Q: What is the target, and where does the binder sit on it?

A: It is a DUF86 domain-containing protein from Cyanophyceae. The site is a mostly helical surface with both hydrophobic and charged side chains.

Q: The target's sequence is: MSQFNTSVIWRRLEKISSLIARLKKFNTMTLTDYLESEDNQLIAERLIQLCAEAALDINKYLLSQLGILENRAHWTNKDYFLEASHQKILTSEVARELADAASMRNILVHLYLDINPEIVFNSIHKSIRYYPLYVSQIAEYLDSLRGD

The starting design, an 84-residue minibinder, is: SEEDERNFRRLLAVALNFFDLPPDAKAVLRDNLEKGGDAEEFKKAVKEIIKGLDTSTETGKQLARLLLRAVKRKERIAAAKAAQ

Predicted starting complex, target first:
């Protein structure tokens, strides 16, 4: 802990902030409007993917710094979120909800040719709800390391 | 310290960027982020903001915790200034 670099984490939190601000533009969009715009579908998919990647990077870095990664060669993206909850970095609700979103990231990366846009549309709203809580919980954790 | 100032600003930025706040709450947080201000006035303002939150929700709980932590940092900044 004494040598770990929190500025790396803060930069990723800032990235999530900018990505969520862009996703919020979809809050006023109906499903019908979303389904009629291939451009909006591509933008949303990419924004969701980038949010998940930033959060996974943060989780992996924090758990590595805590020495928690032994015997984790077979961990899925979900496991990184669930373990952050076990370490009391995230609440169980935030960890569970974002673990599901991280599973979608694998679909977007590996199966990009056939994605159900209704599922992506619902994931936009989940992302807008839960990433602010994630960012706040990470920020609180980092602040607590400064000797409260 | 400079670290306390930085942490204070970071906590306020998270509140402003990620939570839906009434305009008067936003103005308080933005003024303190940009201009600073009196720690006791900030604490009073935060208490009023928290009174308006629905703390039965995860969002309300998390925002309240974030703002109270910001108050602690602001108080430490004020204490350090008084010791100078």
């Amino acid at each position: 802990m004494s040598q770990f670099n929190t500025s790396v984490i803060w930069r990723r939190l800032e990235k999530i902030s900018s990505l969520i601000a862009r996703l919020k533009k979809f809050n006023t969009m109906t499903l019908t409007d979303y389904l009629e715009s291939e451009d909006n579908q591509l933008i949303a998919e990419r924004l969701i993917q980038l949010c998940a990647e930033a959060a996974l990077d943060i989780n992996k870095y924090l758990l590595s710094q805590l020495g928690i990664l032994e015997n984790r060669a077979h961990w899925t993206n979900k496991d990184y979120f669930l373990e952050a909850s076990h370490q009391k970095i995230l609440t169980s609700e935030v960890a569970r909800e974002l673990a599901d979103a991280a599973s979608m990231r694998n679909i977007l990366v590996h199966l990009y040719l056939d994605i159900n846009p209704e599922i992506v549309f619902n994931s936009i709203h989940k992302s807008i709800r839960y990433y602010p809580l994630y960012v706040s919980q990470i920020a609180e954790y980092l602040d607590s390391l400064r000797g409260d | 310290s400079e670290e306390d100032e930085r942490n204070f600003r970071r906590l306020l930025a998270v509140a402003l960027n990620f939570f839906d706040l009434p305009p008067d709450a936003k103005a308080v947080l933005r003024d303190n982020l940009e201009k600073g201000g009196d720690a006791e006035e900030f604490k009073k303002a935060v208490k009023e903001i928290i009174k308006g939150l629905d703390t039965s929700t995860e969002t309300g709980k998390q925002l309240a915790r974030l703002l109270l932590r910001a108050v602690k940092r602001k108080e430490r900044i004020a204490a350090a200034k008084a010791a100078q």

How do they meet?

A: Binder helix 1 rests R10 on target W10, V14 on target V135 and S136, and F18 around target I20 and P132. Helix 4 offers Q62 and several arginines to the target stretch containing E140 and D143. Every structure and binding effect here is computed, not measured.

Q: Call the best design so far the baseline, and mutate that binder each time. What does N7→S do?

A: Predicted affinity rises sharply, making this the baseline. In helix 1, N7 grazes target D143 and R146, while serine grazes only D143. Binder V14 now reaches target W10, and F18 reaches target I16, so the smaller side chain may let the helix settle better.

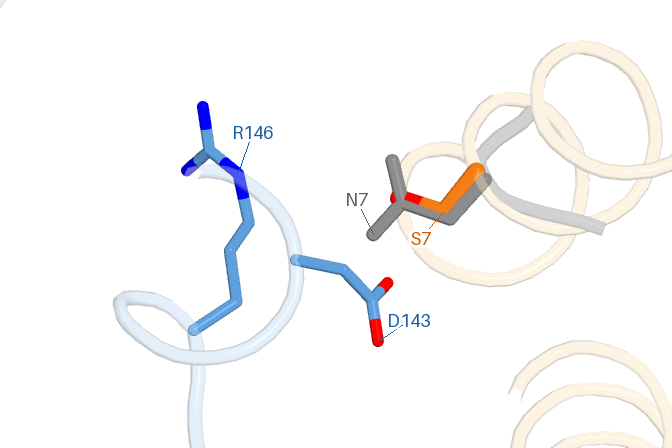
N7→S near target D143 and R146, with the old side chain gray, the new one orange and target residues blue. Here and below, any dashes link polar atoms that lie close in one sampled model; some don't hold up in repeat predictions, and the text doesn't count them.

Q: What about F8→Y?

A: Predicted affinity holds level, and F8 stays. Neither ring keeps a contact with the target from this helix 1 position, so the added hydroxyl apparently has nothing to engage.

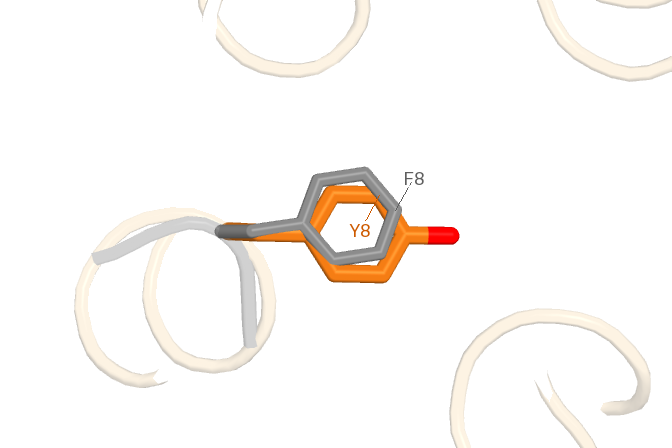
F8→Y, with no target residue near enough to draw.

Q: And R10→V/Q62→T/R69→H?

A: Predicted affinity rises, and all three are carried forward. The pose shifts, and valine adds target L13 and E14 to the contact with W10. In helix 4, T62 keeps target L133 but lacks glutamine's hydrogen bonds, while H69 trades salt bridges for a hydrogen bond to target D143. This design alone cannot assign the credit.

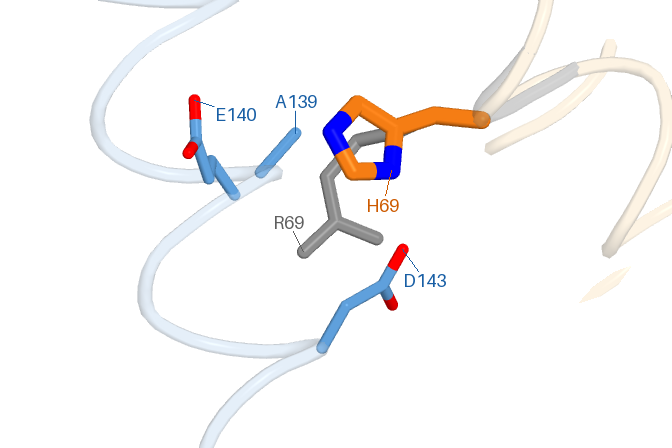
R69→H beside target A139, E140 and D143, with the old binder laid onto the new pose.

Q: What happens with R73→E?

A: It brings a rise in predicted affinity and joins the baseline. This helix 4 position switches its salt bridge from target D143 to R146. Binder D4 also pairs with R146, and binder R76 takes up D143. That network plausibly outweighs having glutamate near the acidic D143.

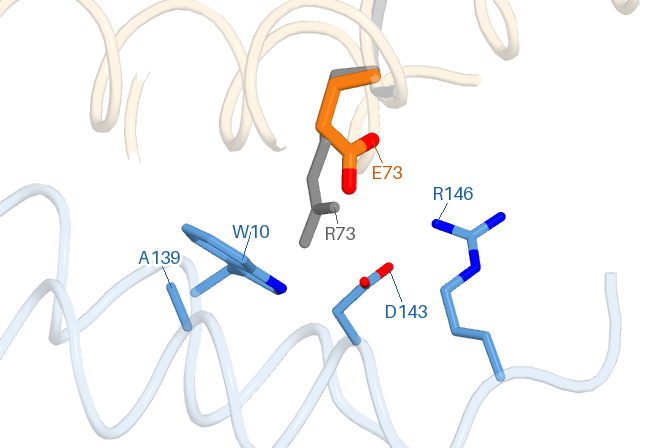
R73→E with target W10, A139, D143 and R146.

Q: How does V10→R fare?

A: Predicted affinity falls steeply, so valine stays. Arginine still touches target W10 and forms a salt bridge with target E14, but it approaches the positive target R11, and binder E3 and R6 lose their hold on W10. A compact hydrophobic residue seems to fit this spot better.

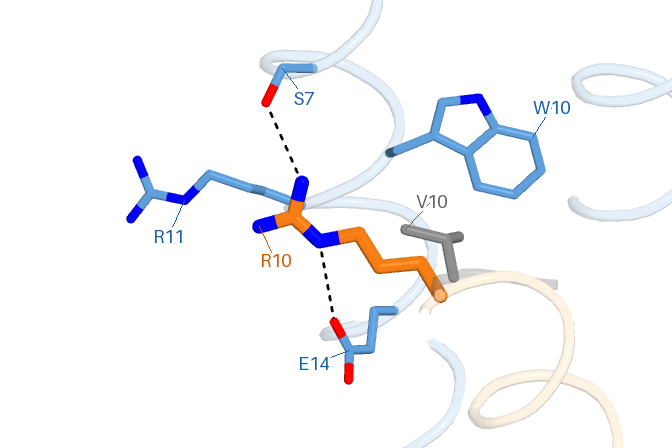
V10→R among target S7, W10, R11 and E14, with the old binder laid onto the new pose.

Q: What of R6→K/F18→K/R76→E?

A: There is a large fall in predicted affinity, and the baseline stands. No reliable pose emerges, so only the old contacts offer clues. Binder R6 pairs with target E14, F18 lies against target I20 and P132, and R76 pairs with target D143 and D148. A charge on the hydrophobic patch or an acid among acids could each be costly.

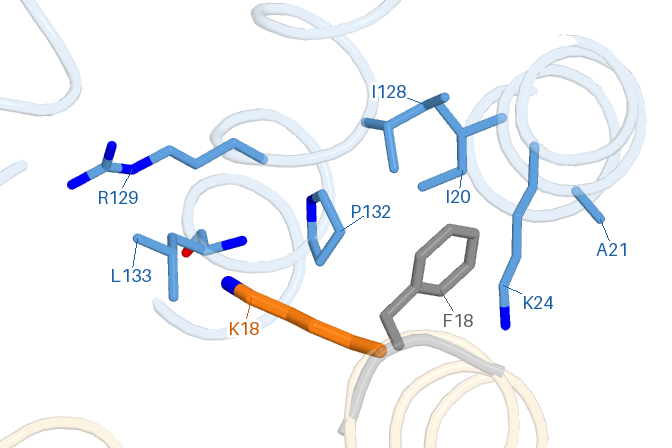
F18→K near target I20, A21, K24 and P132, with the variant laid onto the earlier pose.

Q: And F18→M/H69→R?

A: Predicted affinity rises, and both enter the baseline. Methionine keeps target I20 and P132, adds S17, Y131 and V135, and makes a backbone hydrogen bond to target K24. Its flexibility may suit this patch. Arginine restores a salt bridge to target D143, which histidine only touches. The two effects are not separated.

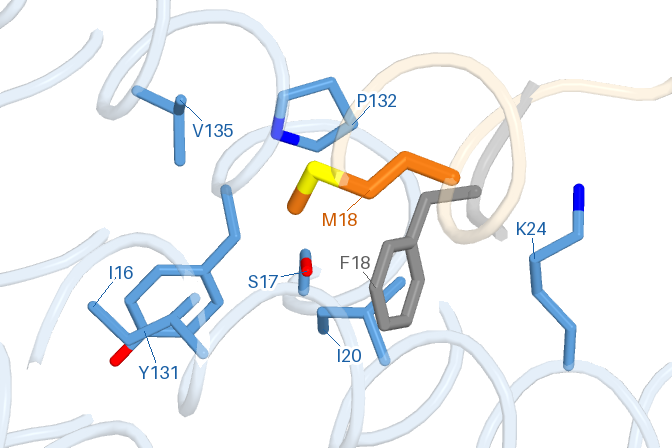
F18→M among target S17, I20, Y131, P132 and V135, with the old binder laid onto the new pose.

Q: What does R9→S/V10→R/R69→H give?

A: Predicted affinity falls sharply, and none is kept. In helix 1, serine loses R9's salt bridge to target E14, while R10 forms one but gives up target L13. H69 loses the bridge to target D143. Arginine at 10 is a likely contributor, given its earlier result alone.

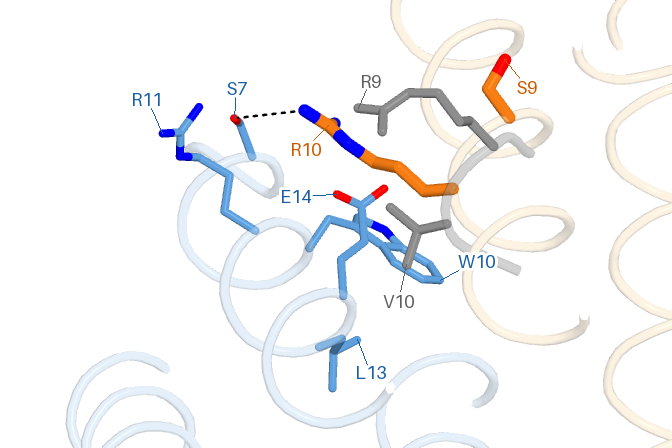
V10→R and R9→S near target W10, R11, L13 and E14.

Q: How about E3→I?

A: Little changes in predicted affinity, so E3 remains. A hydrogen bond to target T6 gives way to packing against target S7, which suggests that the start of helix 1 accepts either chemistry.

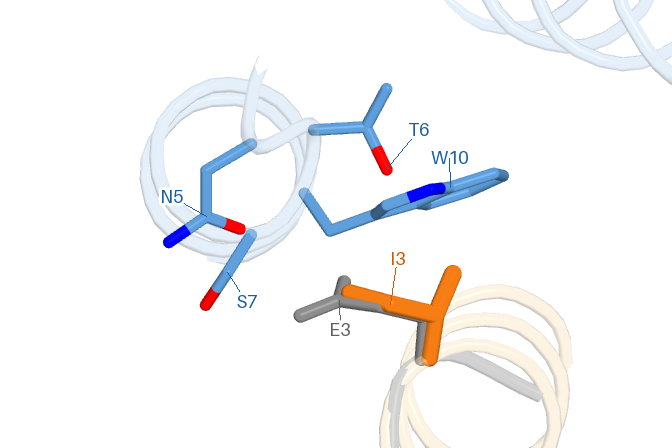
E3→I beside target N5, T6, S7 and W10.

Q: And D4→E/T62→Q/E73→L?

A: Predicted affinity falls a long way, leaving the baseline in place. Binder E4 keeps the salt bridge to target R146, and Q62 trades target P132 for hydrogen bonds to S136. Leucine loses E73's bridge to R146 and finds no lasting partner. That loss may matter, but it is not isolated.

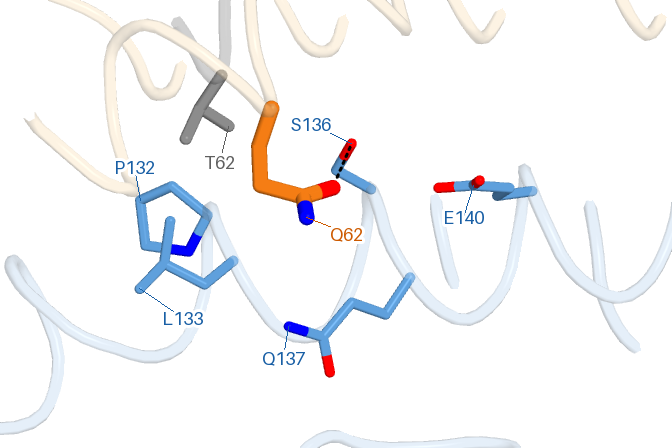
T62→Q near target P132, L133 and S136.

Q: What does N17→L do?

A: It causes a steep fall in predicted affinity and is dropped. In helix 1, asparagine hydrogen-bonds to target S17 and touches A21. Leucine lies against target S17, S18 and A21 but cannot make that bond, probably leaving a covered hydroxyl without a partner.

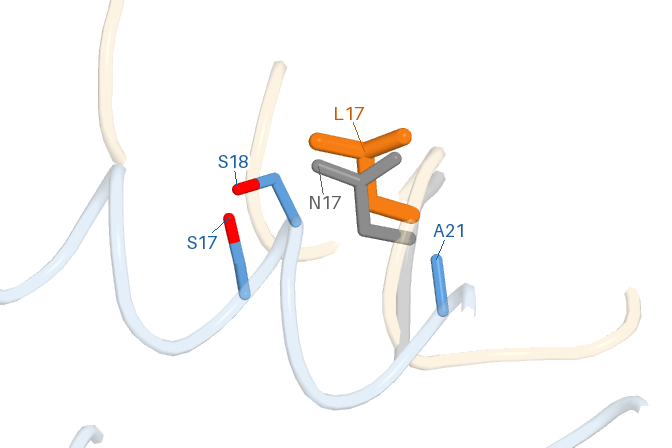
N17→L against target S17, S18 and A21.

Q: And R69→N?

A: Predicted affinity is about the same, and R69 stays. Asparagine replaces the salt bridge to target D143 with a hydrogen bond to the backbone of target A139. The bridge therefore looks replaceable.

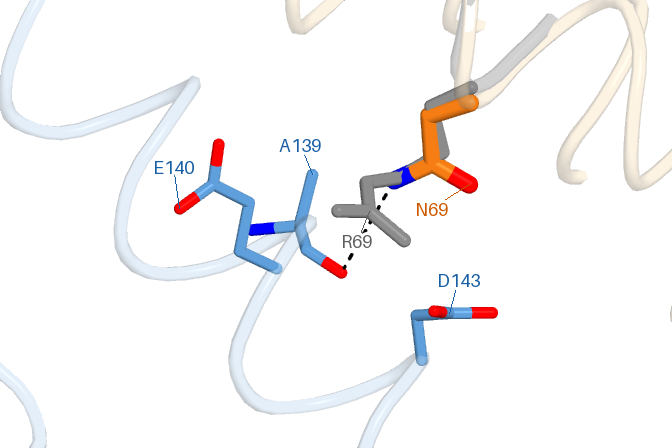
R69→N beside target A139, E140 and D143.

Q: What comes of D4→A/V10→R/M18→F?

A: Predicted affinity falls heavily, and the baseline is unchanged. The pose is too uncertain to read new contacts. Alanine cannot keep D4's salt bridge to target R146, and the other mutations alter the side chains facing target W10 and I20, so several causes are possible.

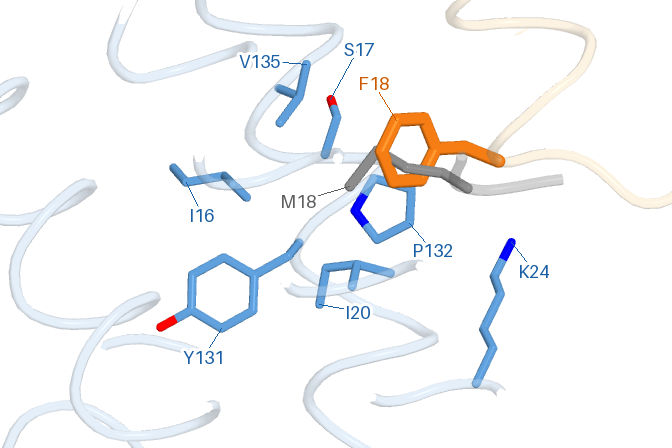
M18→F with target I20, Y131, P132 and V135.

Q: How does V14→Y turn out?

A: Predicted affinity falls sharply, so valine is retained. It sits in helix 1 against target S17 and V135. The tyrosine design has no dependable placement, and its ring is probably too large for the space between those target helices.

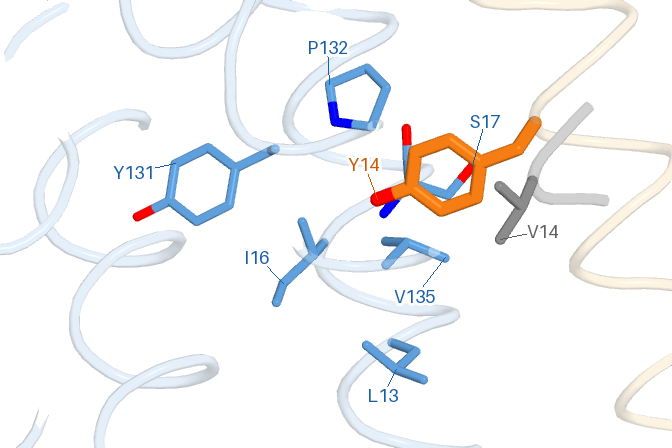
V14→Y among target L13, I16, S17 and V135.

Q: What about D4→E/S7→R/T62→Q?

A: Predicted affinity falls, and the design is set aside. Binder E4 only brushes target R146, losing the salt bridge. R7 keeps serine's contact with target W10 but brings a positive charge next to R146, while Q62 exchanges target P132 for S136. Disturbed charge pairing around R146 is one plausible cause.

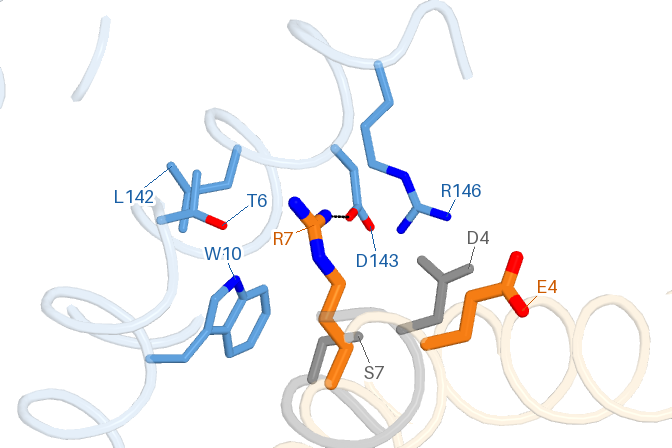
S7→R and D4→E near target W10, D143 and R146.

Q: And R9→S/T62→Q/L63→I?

A: The fall in predicted affinity is large, and nothing carries forward. Serine gives up the salt bridge to target E14, and glutamine keeps target L133 but loses P132. Neither residue at binder position 63 steadily touches the target, though a change there could affect the binder's own packing. Any of the three may contribute.

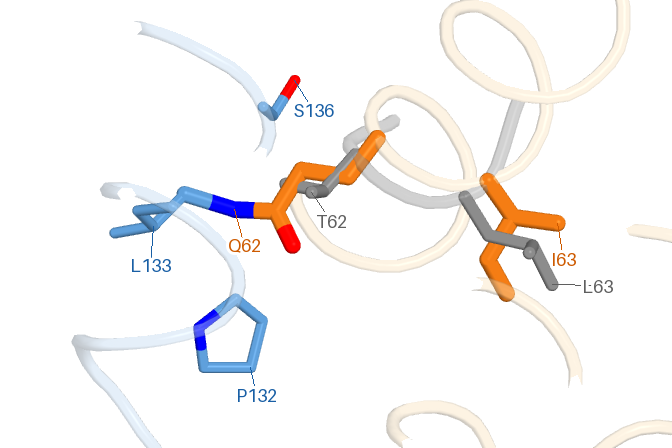
T62→Q and L63→I near target P132, L133 and S136.

Q: What happens with L11→S/E73→D?

A: Predicted affinity falls, so neither is adopted. In helix 1, serine loses leucine's contact with target W10, while aspartate preserves the bridge to target R146. Lost hydrophobic packing seems the likelier cause, although the shorter acid could also matter.

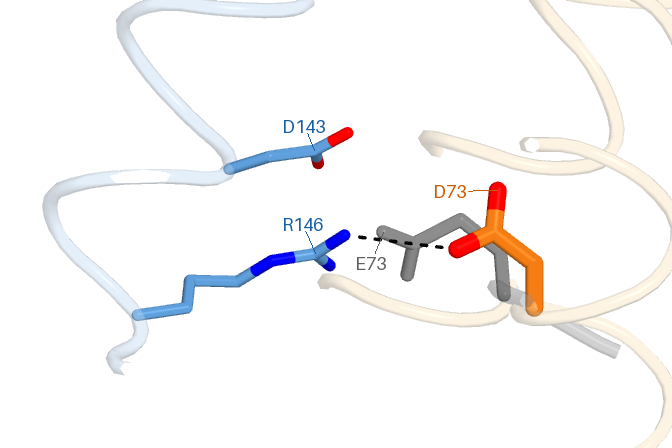
E73→D beside target D143 and R146.

Q: And F19→D/D20→E/R76→H?

A: Predicted affinity hardly moves, and the baseline stays. In the binder's loop, D19 loses phenylalanine's contact with target P132 but takes over the salt bridge to target K24 as E20 disengages. Histidine loses R76's bridge to target D143. New helix 1 contacts with target W10, R11 and E14 may compensate, even though binder N17 loses its hydrogen bond.

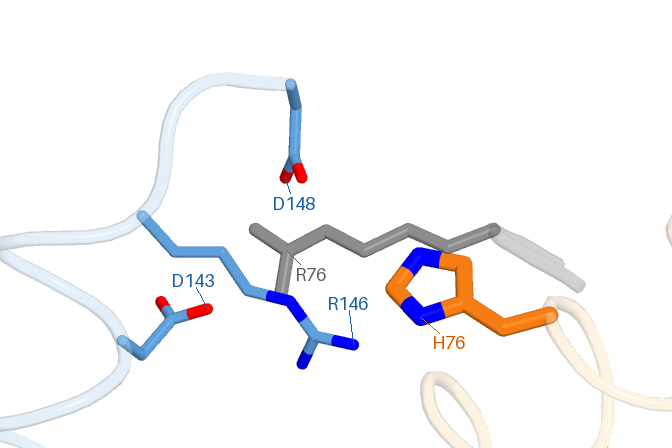
R76→H near target D143, R146 and D148.

Q: Which design is best overall?

A: The one carrying N7→S/R10→V/F18→M/Q62→T/R73→E, with position 69 back at arginine. Its predicted affinity is far above that of the start, and its interface is modelled with confidence.

Its sequence is: SEEDERSFRVLLAVALNMFDLPPDAKAVLRDNLEKGGDAEEFKKAVKEIIKGLDTSTETGKTLARLLLRAVKEKERIAAAKAAQ

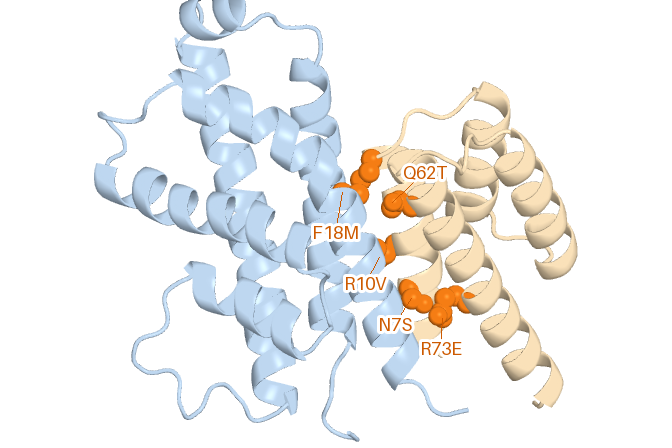
The final complex, with the target pale blue, the binder pale orange and side chains that differ from the start as orange spheres.

Q: So what does this target want from a binder?

A: Along helix 1, the predictions favor a small serine at 7, compact hydrophobic residues at 10 and 14, and asparagine at 17 facing target S17. Single mutations support each, although the hydrogen bond from N17 may not be its whole contribution.

Combined mutations suggest, less firmly, arginine at 9 for target E14, leucine at 11 on target W10, methionine at 18 on the patch around target I20, threonine at 62 against target P132 and L133, and aspartate at 4 for target R146. Glutamate at 73, also pairing with R146, is favored on its own. Binder positions 3, 8 and 69 show some tolerance.

The predictions disfavor arginine at 10, a bulky ring at 14 and leucine at 17, and they hint that extra positive charge at binder position 7, beside target R146, is best avoided.